Mutations in a minibinder against a Patescibacteria ribonuclease

The target is a ribonuclease from the Patescibacteria group, and its sequence is: MSHIVGIDEAGRGPLAGPVAVGAVRMPDKFDKRFFKGIKDSKQLSPEEREFWFALAEEGRRNNELDFRVSLVSEKVIDRHGIAYAIRLGIKRVLKGLEIVGSDSQIFLDGGIKAPVEFKHQLTVIRGDEKIPVISLASICAKVVRDRKMINFSKKYPEYDFDQHKGYGTRMHRLAIQKYGLTELHRRSFTRRLTEAK
The starting binder is: MTIEERIDIIASYRSSENREEAFFADVASLFFESVYEDIENGELSREEMEIAARRAGVKYDFQQKKDFPEELREAFTETAAALKELFEEKQ

Modelled complex:
Amino acid sequence: MSHIVGIDEAGRGPLAGPVAVGAVRMPDKFDKRFFKGIKDSKQLSPEEREFWFALAEEGRRNNELDFRVSLVSEKVIDRHGIAYAIRLGIKRVLKGLEIVGSDSQIFLDGGIKAPVEFKHQLTVIRGDEKIPVISLASICAKVVRDRKMINFSKKYPEYDFDQHKGYGTRMHRLAIQKYGLTELHRRSFTRRLTEAK
Amino acid sequence: MTIEERIDIIASYRSSENREEAFFADVASLFFESVYEDIENGELSREEMEIAARRAGVKYDFQQKKDFPEELREAFTETAAALKELFEEKQ
């Protein structure tokens, strides 16, 4: 294998906004000093994630590694379901990274899989905690999605998307009750909220 | 002051109650320790040193945007410079 690829998604559970799929590609001889100090990506603060994202951007700028993030819209999620949206995101990031399945070892987090033509793939339970390239993919997905949600908060200030990033917090549910759904809301995820009140 | 002593100053901030200081201290000290070890063992190429310098630059930029103690800032900058000097001496 000449390349290693890590893949993770961010934003599977939110009531609003896209799901993100992040992928990182690195040569198999990649200088692992890059990852010194990396920890469980789920426990990083937003600023700590921005730090790792900046390091990834520098690496990409210098052709040391590459990464892509695909945002798959709430409309796709409503029309085809979350699992389909994630599979679409995976296809997009692999295409954007120009991954050749016979030449790359792909590691995916949790329960997601790449298309079957990618022969060398392994789905790793809690891979974002165990495999640094997955940890970085998770960080990239989270940073890009969070930035998108912060930008959405400018158009819909009543919903505080910059704080909860579209997740179903009490604050978000109260805003839905008070102001209704926006075009960013996943209608398939919010049906019970509108029925129960 | 030795390189190890400078790295130890950085690492001492791992216990800081300021989350950002503790995070930076952990990441920076582990990074510098790995670079230092590889220079000492003759295992760092010039290409790898150039990569390390760019990565140190990202860390420098991060801490420049923070209100960190001067001791921590100086220890970071001085360690980076000392490692570069040590690398050139071993060439």
Every structure and every binding outcome here was computed, and none was measured in a laboratory.

Round 1 concerns I51, on the binder's helix 3, which rests against the target's E64. Sort I51→L into one of three bins: stronger binder, weaker binder, or no change.

Prediction: Weaker binder, by a large margin, so the starting design remains the working design. L51 still rests against E64, but its neighbours fare worse: R54 loses its salt bridge with E64, and R55 loses its H-bond to the backbone of the target's D31 and ends up near R33, another positive charge. The likely cost lies in those disturbed arginines rather than in the contact at position 51 itself.

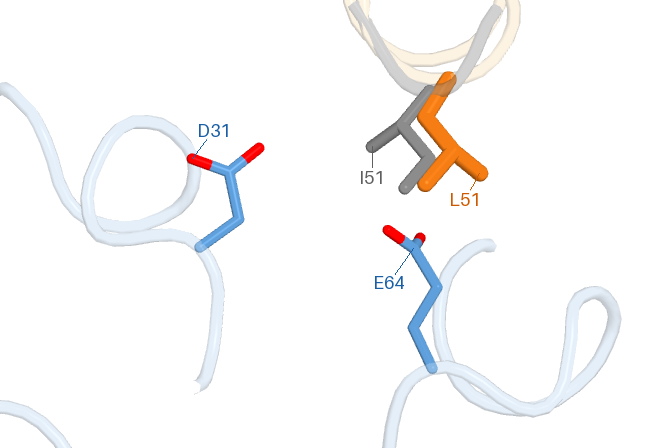
Close-up of I51→L, with the old side chain in gray, the new one in orange and the target's D31 and E64 in blue. Dashes in these pictures mark polar contacts in a single prediction; the text counts only contacts that most of the models share.

Round 2 changes two residues on the binder's helix 2. L30 lies lightly against the target's K36 and G37, while D38 forms a salt bridge with the target's R33. Rate L30→W with D38→K: helps, hurts, or neutral?

Prediction: Hurts, and badly; neither mutation is kept. The model settles on no reliable placement for this variant, so no new contacts can be read. One plausible problem is charge, since K38 would bring a positive group towards R33, which is also positive. The pair was tested together, so the share due to W30 is unknown.

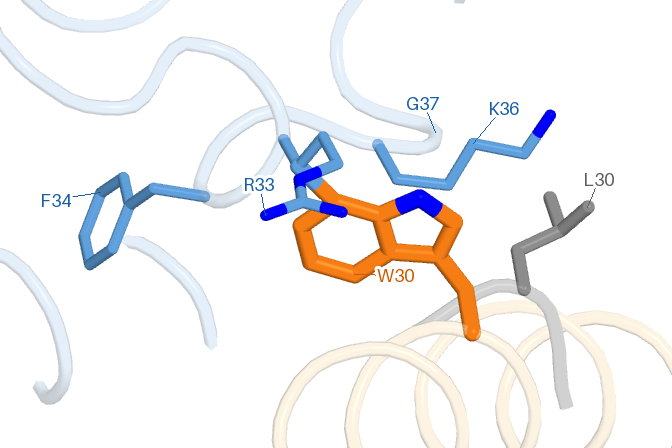
Close-up of L30→W, with the target's R33, F34, K36 and G37.

Round 3 returns to L30 alone, with its light contact with the target's K36 and G37. True or false: L30→D would boost the binder's affinity for the target.

Prediction: False; affinity goes down, by a lot, and L30 stays. An acid near K36 might look promising, but the model shows D30 only grazing that lysine, with no salt bridge, and the contact with G37 is gone. The likely reason is that a greasy side chain has been swapped for a charged one that finds no firm partner.

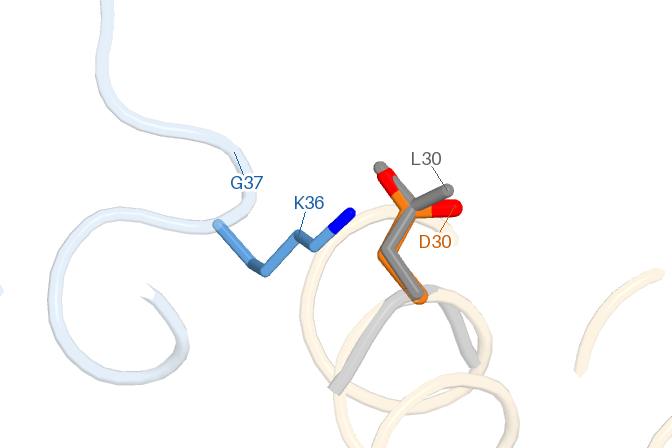
Close-up of L30→D, with the target's K36 and G37.

Round 4 pairs a mutation on each helix. D38 holds its salt bridge with the target's R33, and I51 rests against the target's E64. Real talk, is D38→I with I51→Y bad news for binding?

Prediction: Yes, binding suffers, and severely; the working design is unchanged. Again no dependable placement emerges, so the new contacts are unknown. I38 carries no charge to answer R33, which may be part of the trouble, but the test can't separate it from the effect of Y51.

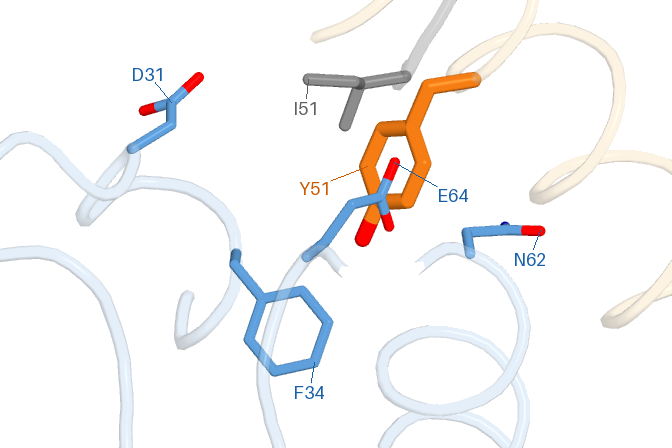
Close-up of I51→Y, with the target's D31, F34, N62 and E64.

Round 5 also makes two changes. N41, on helix 2, has no steady contact with the target. E48, on helix 3, sits close to the target's D31, negative beside negative. Is binding gained or reduced with N41→K and E48→N?

Prediction: Gained. Both mutations are carried forward into the working design. N48 makes only slight contact with the target's D31 and R33, and R55 no longer lies against D31. The probable benefit is the removal of a repulsion between two acids. K41 still has no steady contact, so the contacts don't show whether it contributes.

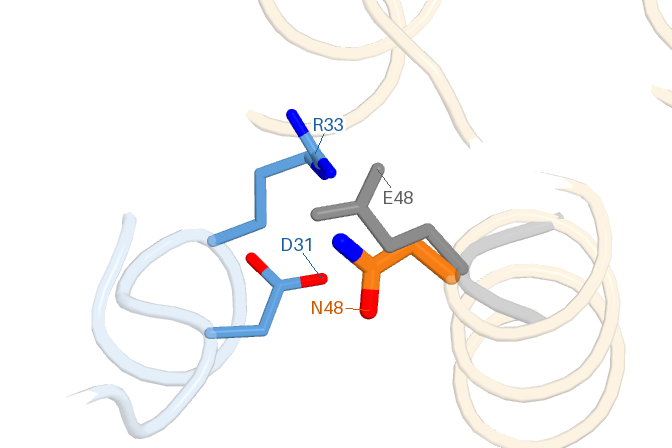
Close-up of E48→N, with the target's D31 and R33.

Round 6 looks at K66, in a loop of the binder, where it forms a salt bridge with the target's E47. Sort K66→R into one of three bins: stronger binder, weaker binder, or no change.

Prediction: No change to speak of, and K66 is retained. R66 makes only a faint contact with E47, and V27 loses its contact with the target's G37. The positive charge is still there, which may be why the predicted binding hardly moves.

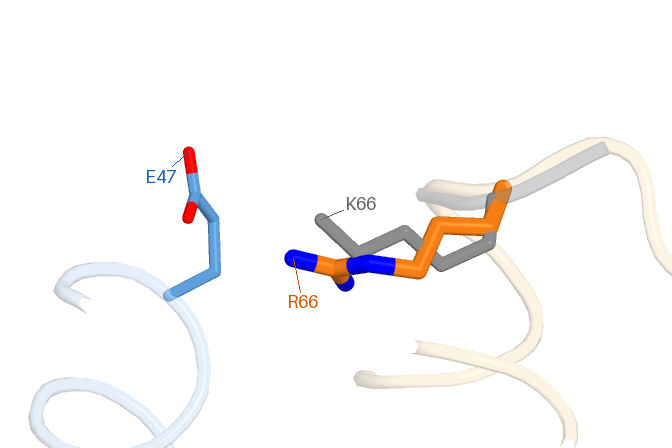
Close-up of K66→R, with the target's E47.

Round 7 takes up K59, on helix 3, which lies along the target's F51. Rate K59→Y: helps, hurts, or neutral?

Prediction: Helps. Y59 joins N48 and K41 in the working design. The new side chain covers both F51 and L55 of the target. Around it, S34 gains a backbone H-bond to R33 and E37 a salt bridge with R33, although R54 gives up its salt bridge with E64, and V27 and F31 each lose a contact. An aromatic ring probably suits these two greasy target residues better than a charged lysine does.

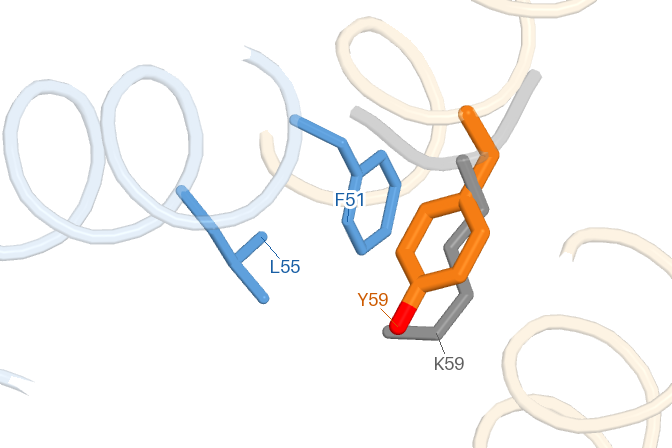
Close-up of K59→Y, with the target's F51 and L55.

Round 8 moves to F23, on helix 2, whose ring lies against the target's E48, F51 and W52. True or false: F23→D would boost the binder's affinity for the target.

Prediction: False; affinity goes down, and steeply, so F23 stays. The model finds no trustworthy placement, which leaves the new contacts unreadable. The likely reason is that an acid suits neither the two aromatic residues nor the negative E48.

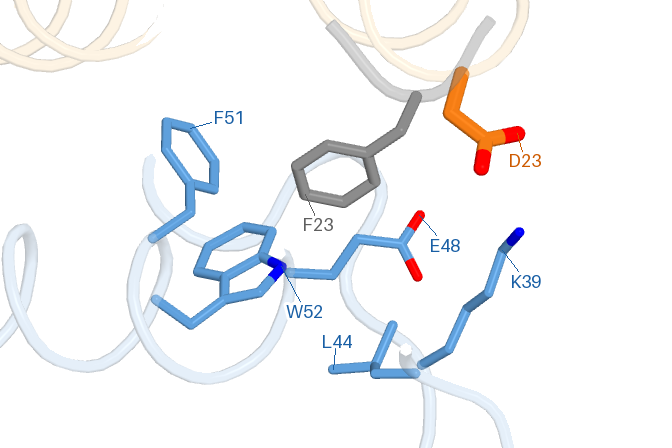
Close-up of F23→D, with the target's K39, L44, E48, F51 and W52.

Round 9 alters F23 again, together with V27 one turn along the same helix. F23 touches the target's E48, F51 and W52; V27 touches F51. Real talk, is F23→H with V27→I bad news for binding?

Prediction: Yes, binding suffers greatly, and neither change is adopted. H23 keeps only E48, while I27 holds F51 and adds G37. Farther along, S34 and E37 both lose their links to R33. The more polar histidine has probably given up the aromatic contacts that phenylalanine held, though the pair leaves I27's own effect unsettled.

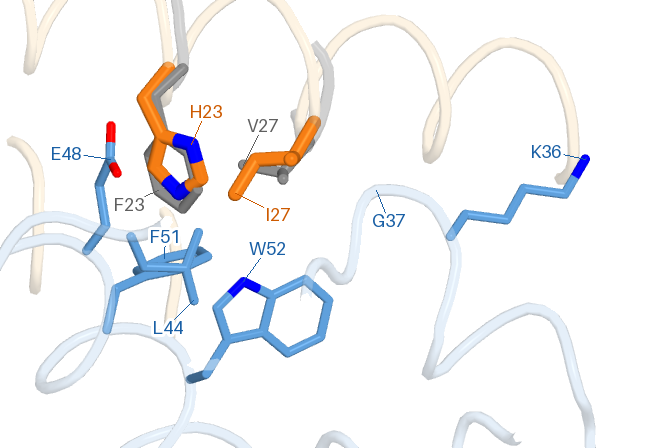
Close-up of F23→H and V27→I, with the target's K36, G37, L44, E48, F51 and W52.

Round 10 changes two helix 3 residues. R55 lies against the target's F34 and forms a salt bridge with E64; Q63 has no steady contact with the target. Is binding gained or reduced with R55→Q and Q63→V?

Prediction: Reduced, and the working design stands. Q55 still touches F34 and adds L55, but being neutral it can't form the salt bridge with E64. That lost charge pairing is a reasonable suspect. Salt bridges from E37 to R33 and from R54 to E58 disappear too, and V63 makes no steady contact.

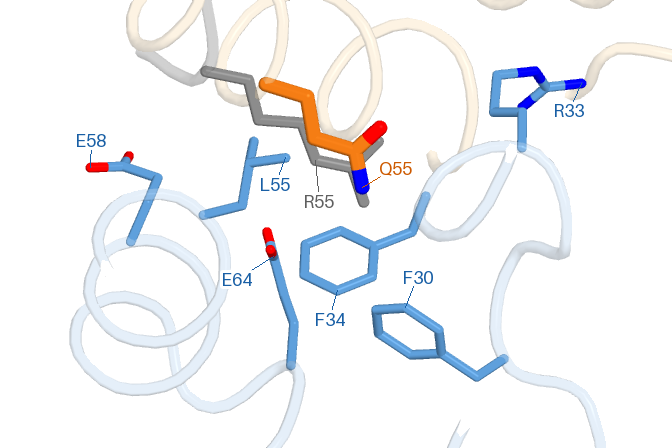
Close-up of R55→Q, with the target's F30, R33, F34, L55, E58 and E64.

Round 11 trims V27, the helix 2 residue that sits against the target's F51. Sort V27→A into one of three bins: stronger binder, weaker binder, or no change.

Prediction: Weaker binder, so V27 is kept. A27 still reaches F51, and no other contact is seen to change. The simplest inference is size: alanine offers less greasy surface to the ring.

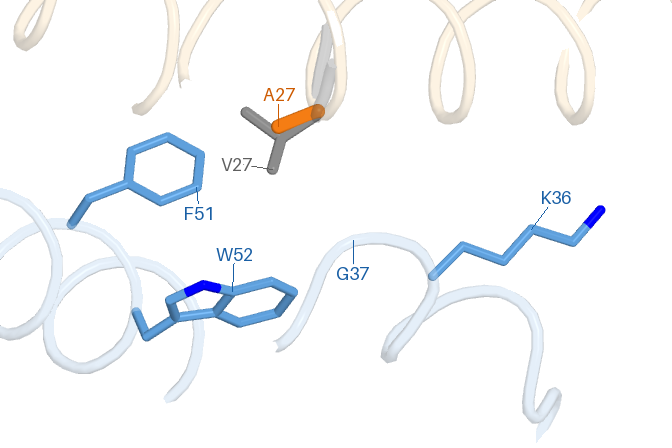
Close-up of V27→A, with the target's K36, G37, F51 and W52.

Round 12 makes two changes on helix 2. F23 covers the target's E48, F51 and W52, and D38 has a salt bridge with R33 while sitting near the like-charged D31. Rate F23→T with D38→Y: helps, hurts, or neutral?

Prediction: Hurts, heavily; both original residues remain. No reliable placement is found, so there are no contacts to compare. T23 is small and lacks a ring, which probably leaves F51 and W52 poorly covered, but Y38 also removes a charge that paired with R33, and the two effects can't be told apart.

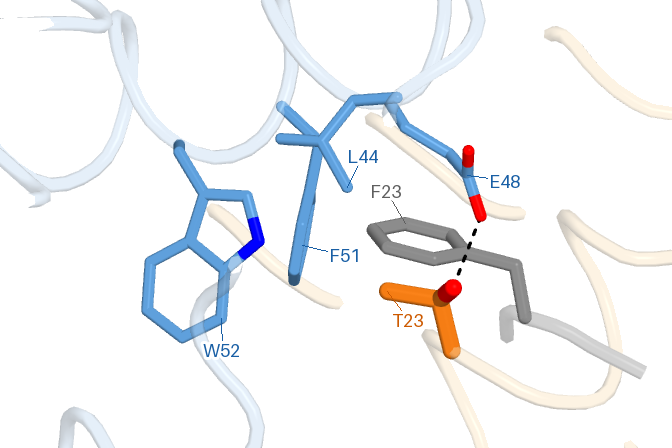
Close-up of F23→T, with the target's L44, E48, F51 and W52.

Round 13 goes back to Y59 on helix 3, now touching the target's F51 and L55. True or false: Y59→M would boost the binder's affinity for the target.

Prediction: False; affinity goes down, and Y59 stays. M59 keeps F51 but loses L55. Some arginine contacts return, with R54 pairing with E64 and R55 bonding to the backbone of D31, yet E37 loses its salt bridge with R33 and L30 its contact with K36. Methionine is greasy but has no ring, which may be what counts beside F51.

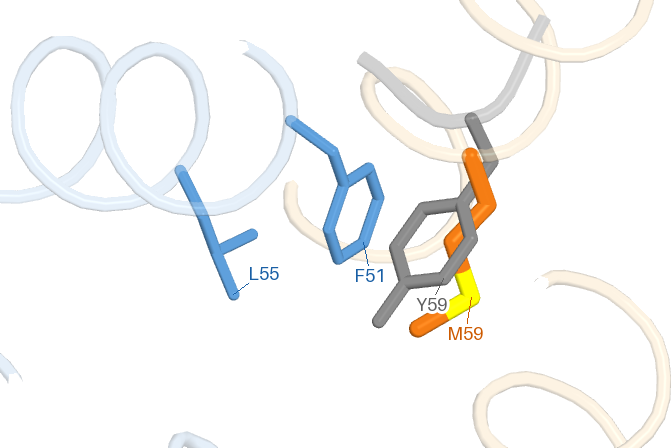
Close-up of Y59→M, with the target's F51 and L55.

Round 14 makes a small change to F23, which touches the target's E48, F51 and W52: it adds one hydroxyl. Real talk, is F23→Y bad news for binding?

Prediction: Yes, binding suffers, and F23 is retained. On paper Y23 looks busy: it H-bonds to the backbone of G37 and to W52, and lies against K39, L44 and E48. However, its contact with F51 is gone. A polar hydroxyl may fit poorly in a spot that favors a plain ring, but the contact list alone doesn't settle it.

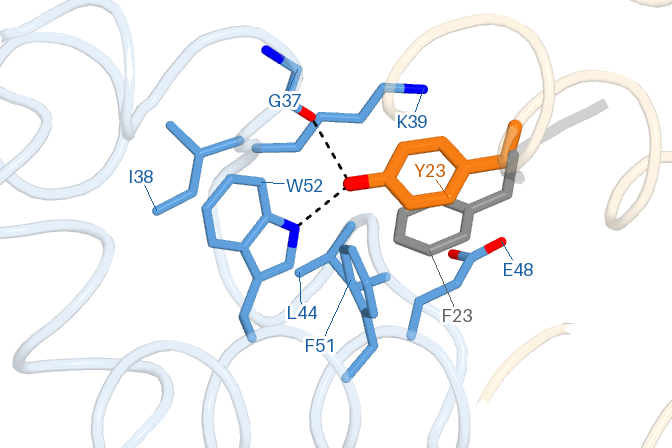
Close-up of F23→Y, with the target's G37, I38, K39, L44, E48, F51 and W52.

Round 15 strips Y59, which covers the target's F51 and L55, of its side chain. Is binding gained or reduced with Y59→G?

Prediction: Reduced, by a wide margin, and Y59 remains. G59 has only a trace of contact with F51 and none with L55. S34 and N48 pick up contacts with R33 and D31, but these evidently don't compensate. With no side chain, glycine probably leaves the greasy patch uncovered.

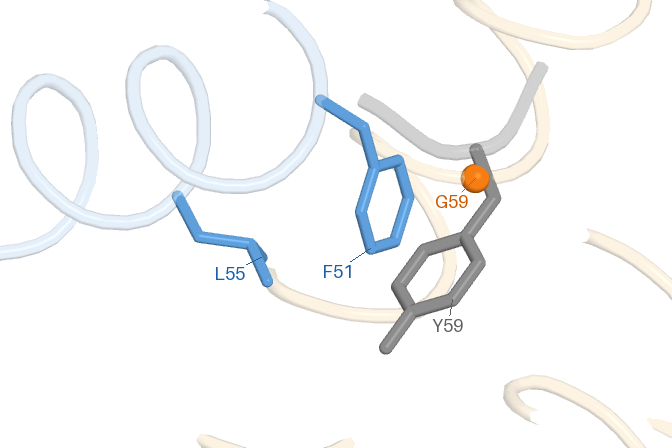
Close-up of Y59→G, with the target's F51 and L55.

Round 16 pairs D38, on helix 2, with R54, on helix 3. D38 forms a salt bridge with the target's R33 and sits near D31; R54 has a salt bridge with E58 and an H-bond to N62. Sort D38→E with R54→N into one of three bins: stronger binder, weaker binder, or no change.

Prediction: Weaker binder, and neither mutation is kept. E38 preserves the salt bridge with R33. N54 keeps its H-bond to N62 and its contact with E58, but a neutral side chain can't keep the salt bridge, which is the likeliest loss to matter. F23 also loses W52, and the paired test leaves the blame unassigned.

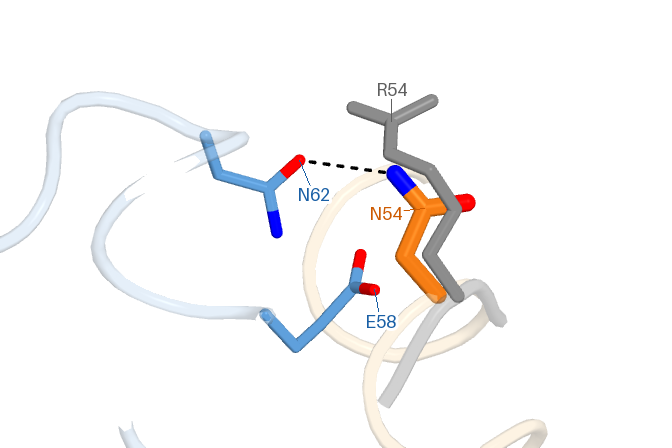
Close-up of R54→N, with the target's E58 and N62.

Round 17 tests F23, the ring against the target's E48, F51 and W52, once more. Rate F23→L: helps, hurts, or neutral?

Prediction: Hurts, and by a large margin. L23 still touches E48 and F51 but not W52, and the whole binder shifts on the target. R19 loses its H-bond to the backbone of Q43, and S34 its backbone H-bond to R33. Leucine is greasy enough, so the missing aromatic ring is the likely difference.

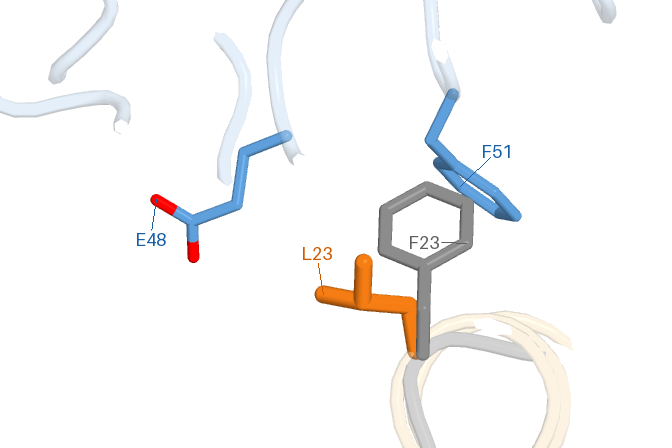
Close-up of F23→L, with the old binder laid onto the new pose and the target's E48 and F51 shown.

The best design overall is therefore the one reached in round 7, carrying N41→K, E48→N and K59→Y, and it is predicted to bind far better than the start: MTIEERIDIIASYRSSENREEAFFADVASLFFESVYEDIEKGELSRENMEIAARRAGVYYDFQQKKDFPEELREAFTETAAALKELFEEKQ

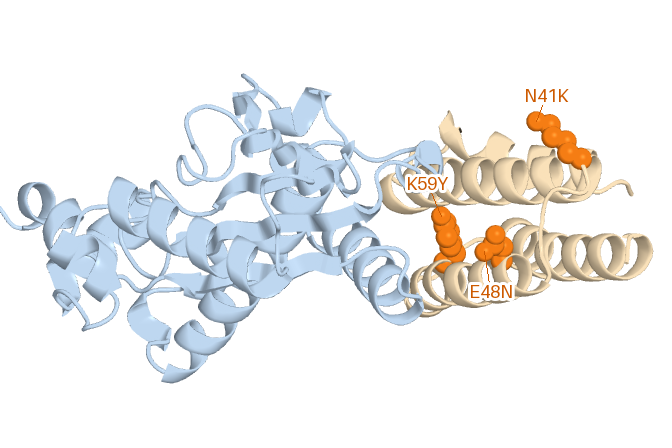
The whole final complex, with the target in pale blue, the binder in pale orange and the side chains that differ from the start as orange spheres.

What does this target want from a binder? The predictions favor an aromatic, greasy center built on the target's F51, with W52 and L55 beside it. Position 23 wants phenylalanine: tyrosine, leucine and aspartate each weaken predicted binding alone, and histidine and threonine do so in pairs. Position 59 wants tyrosine over lysine, methionine or glycine. Position 27 wants more bulk than alanine, and position 30 should not be aspartate. Position 51 favors isoleucine over leucine, even though both touch E64.

Around that center, charge should complement the target. An acid at position 38 can pair with R33, and arginines at 54 and 55 can pair with E58 and E64, though these positions were tested only in paired mutations, so their individual weight is uncertain. At position 66, lysine and arginine are predicted to serve about equally well near E47. The things to avoid are polar or charged groups at position 23, a missing side chain at 59 and, more tentatively, an acid at 48 facing D31.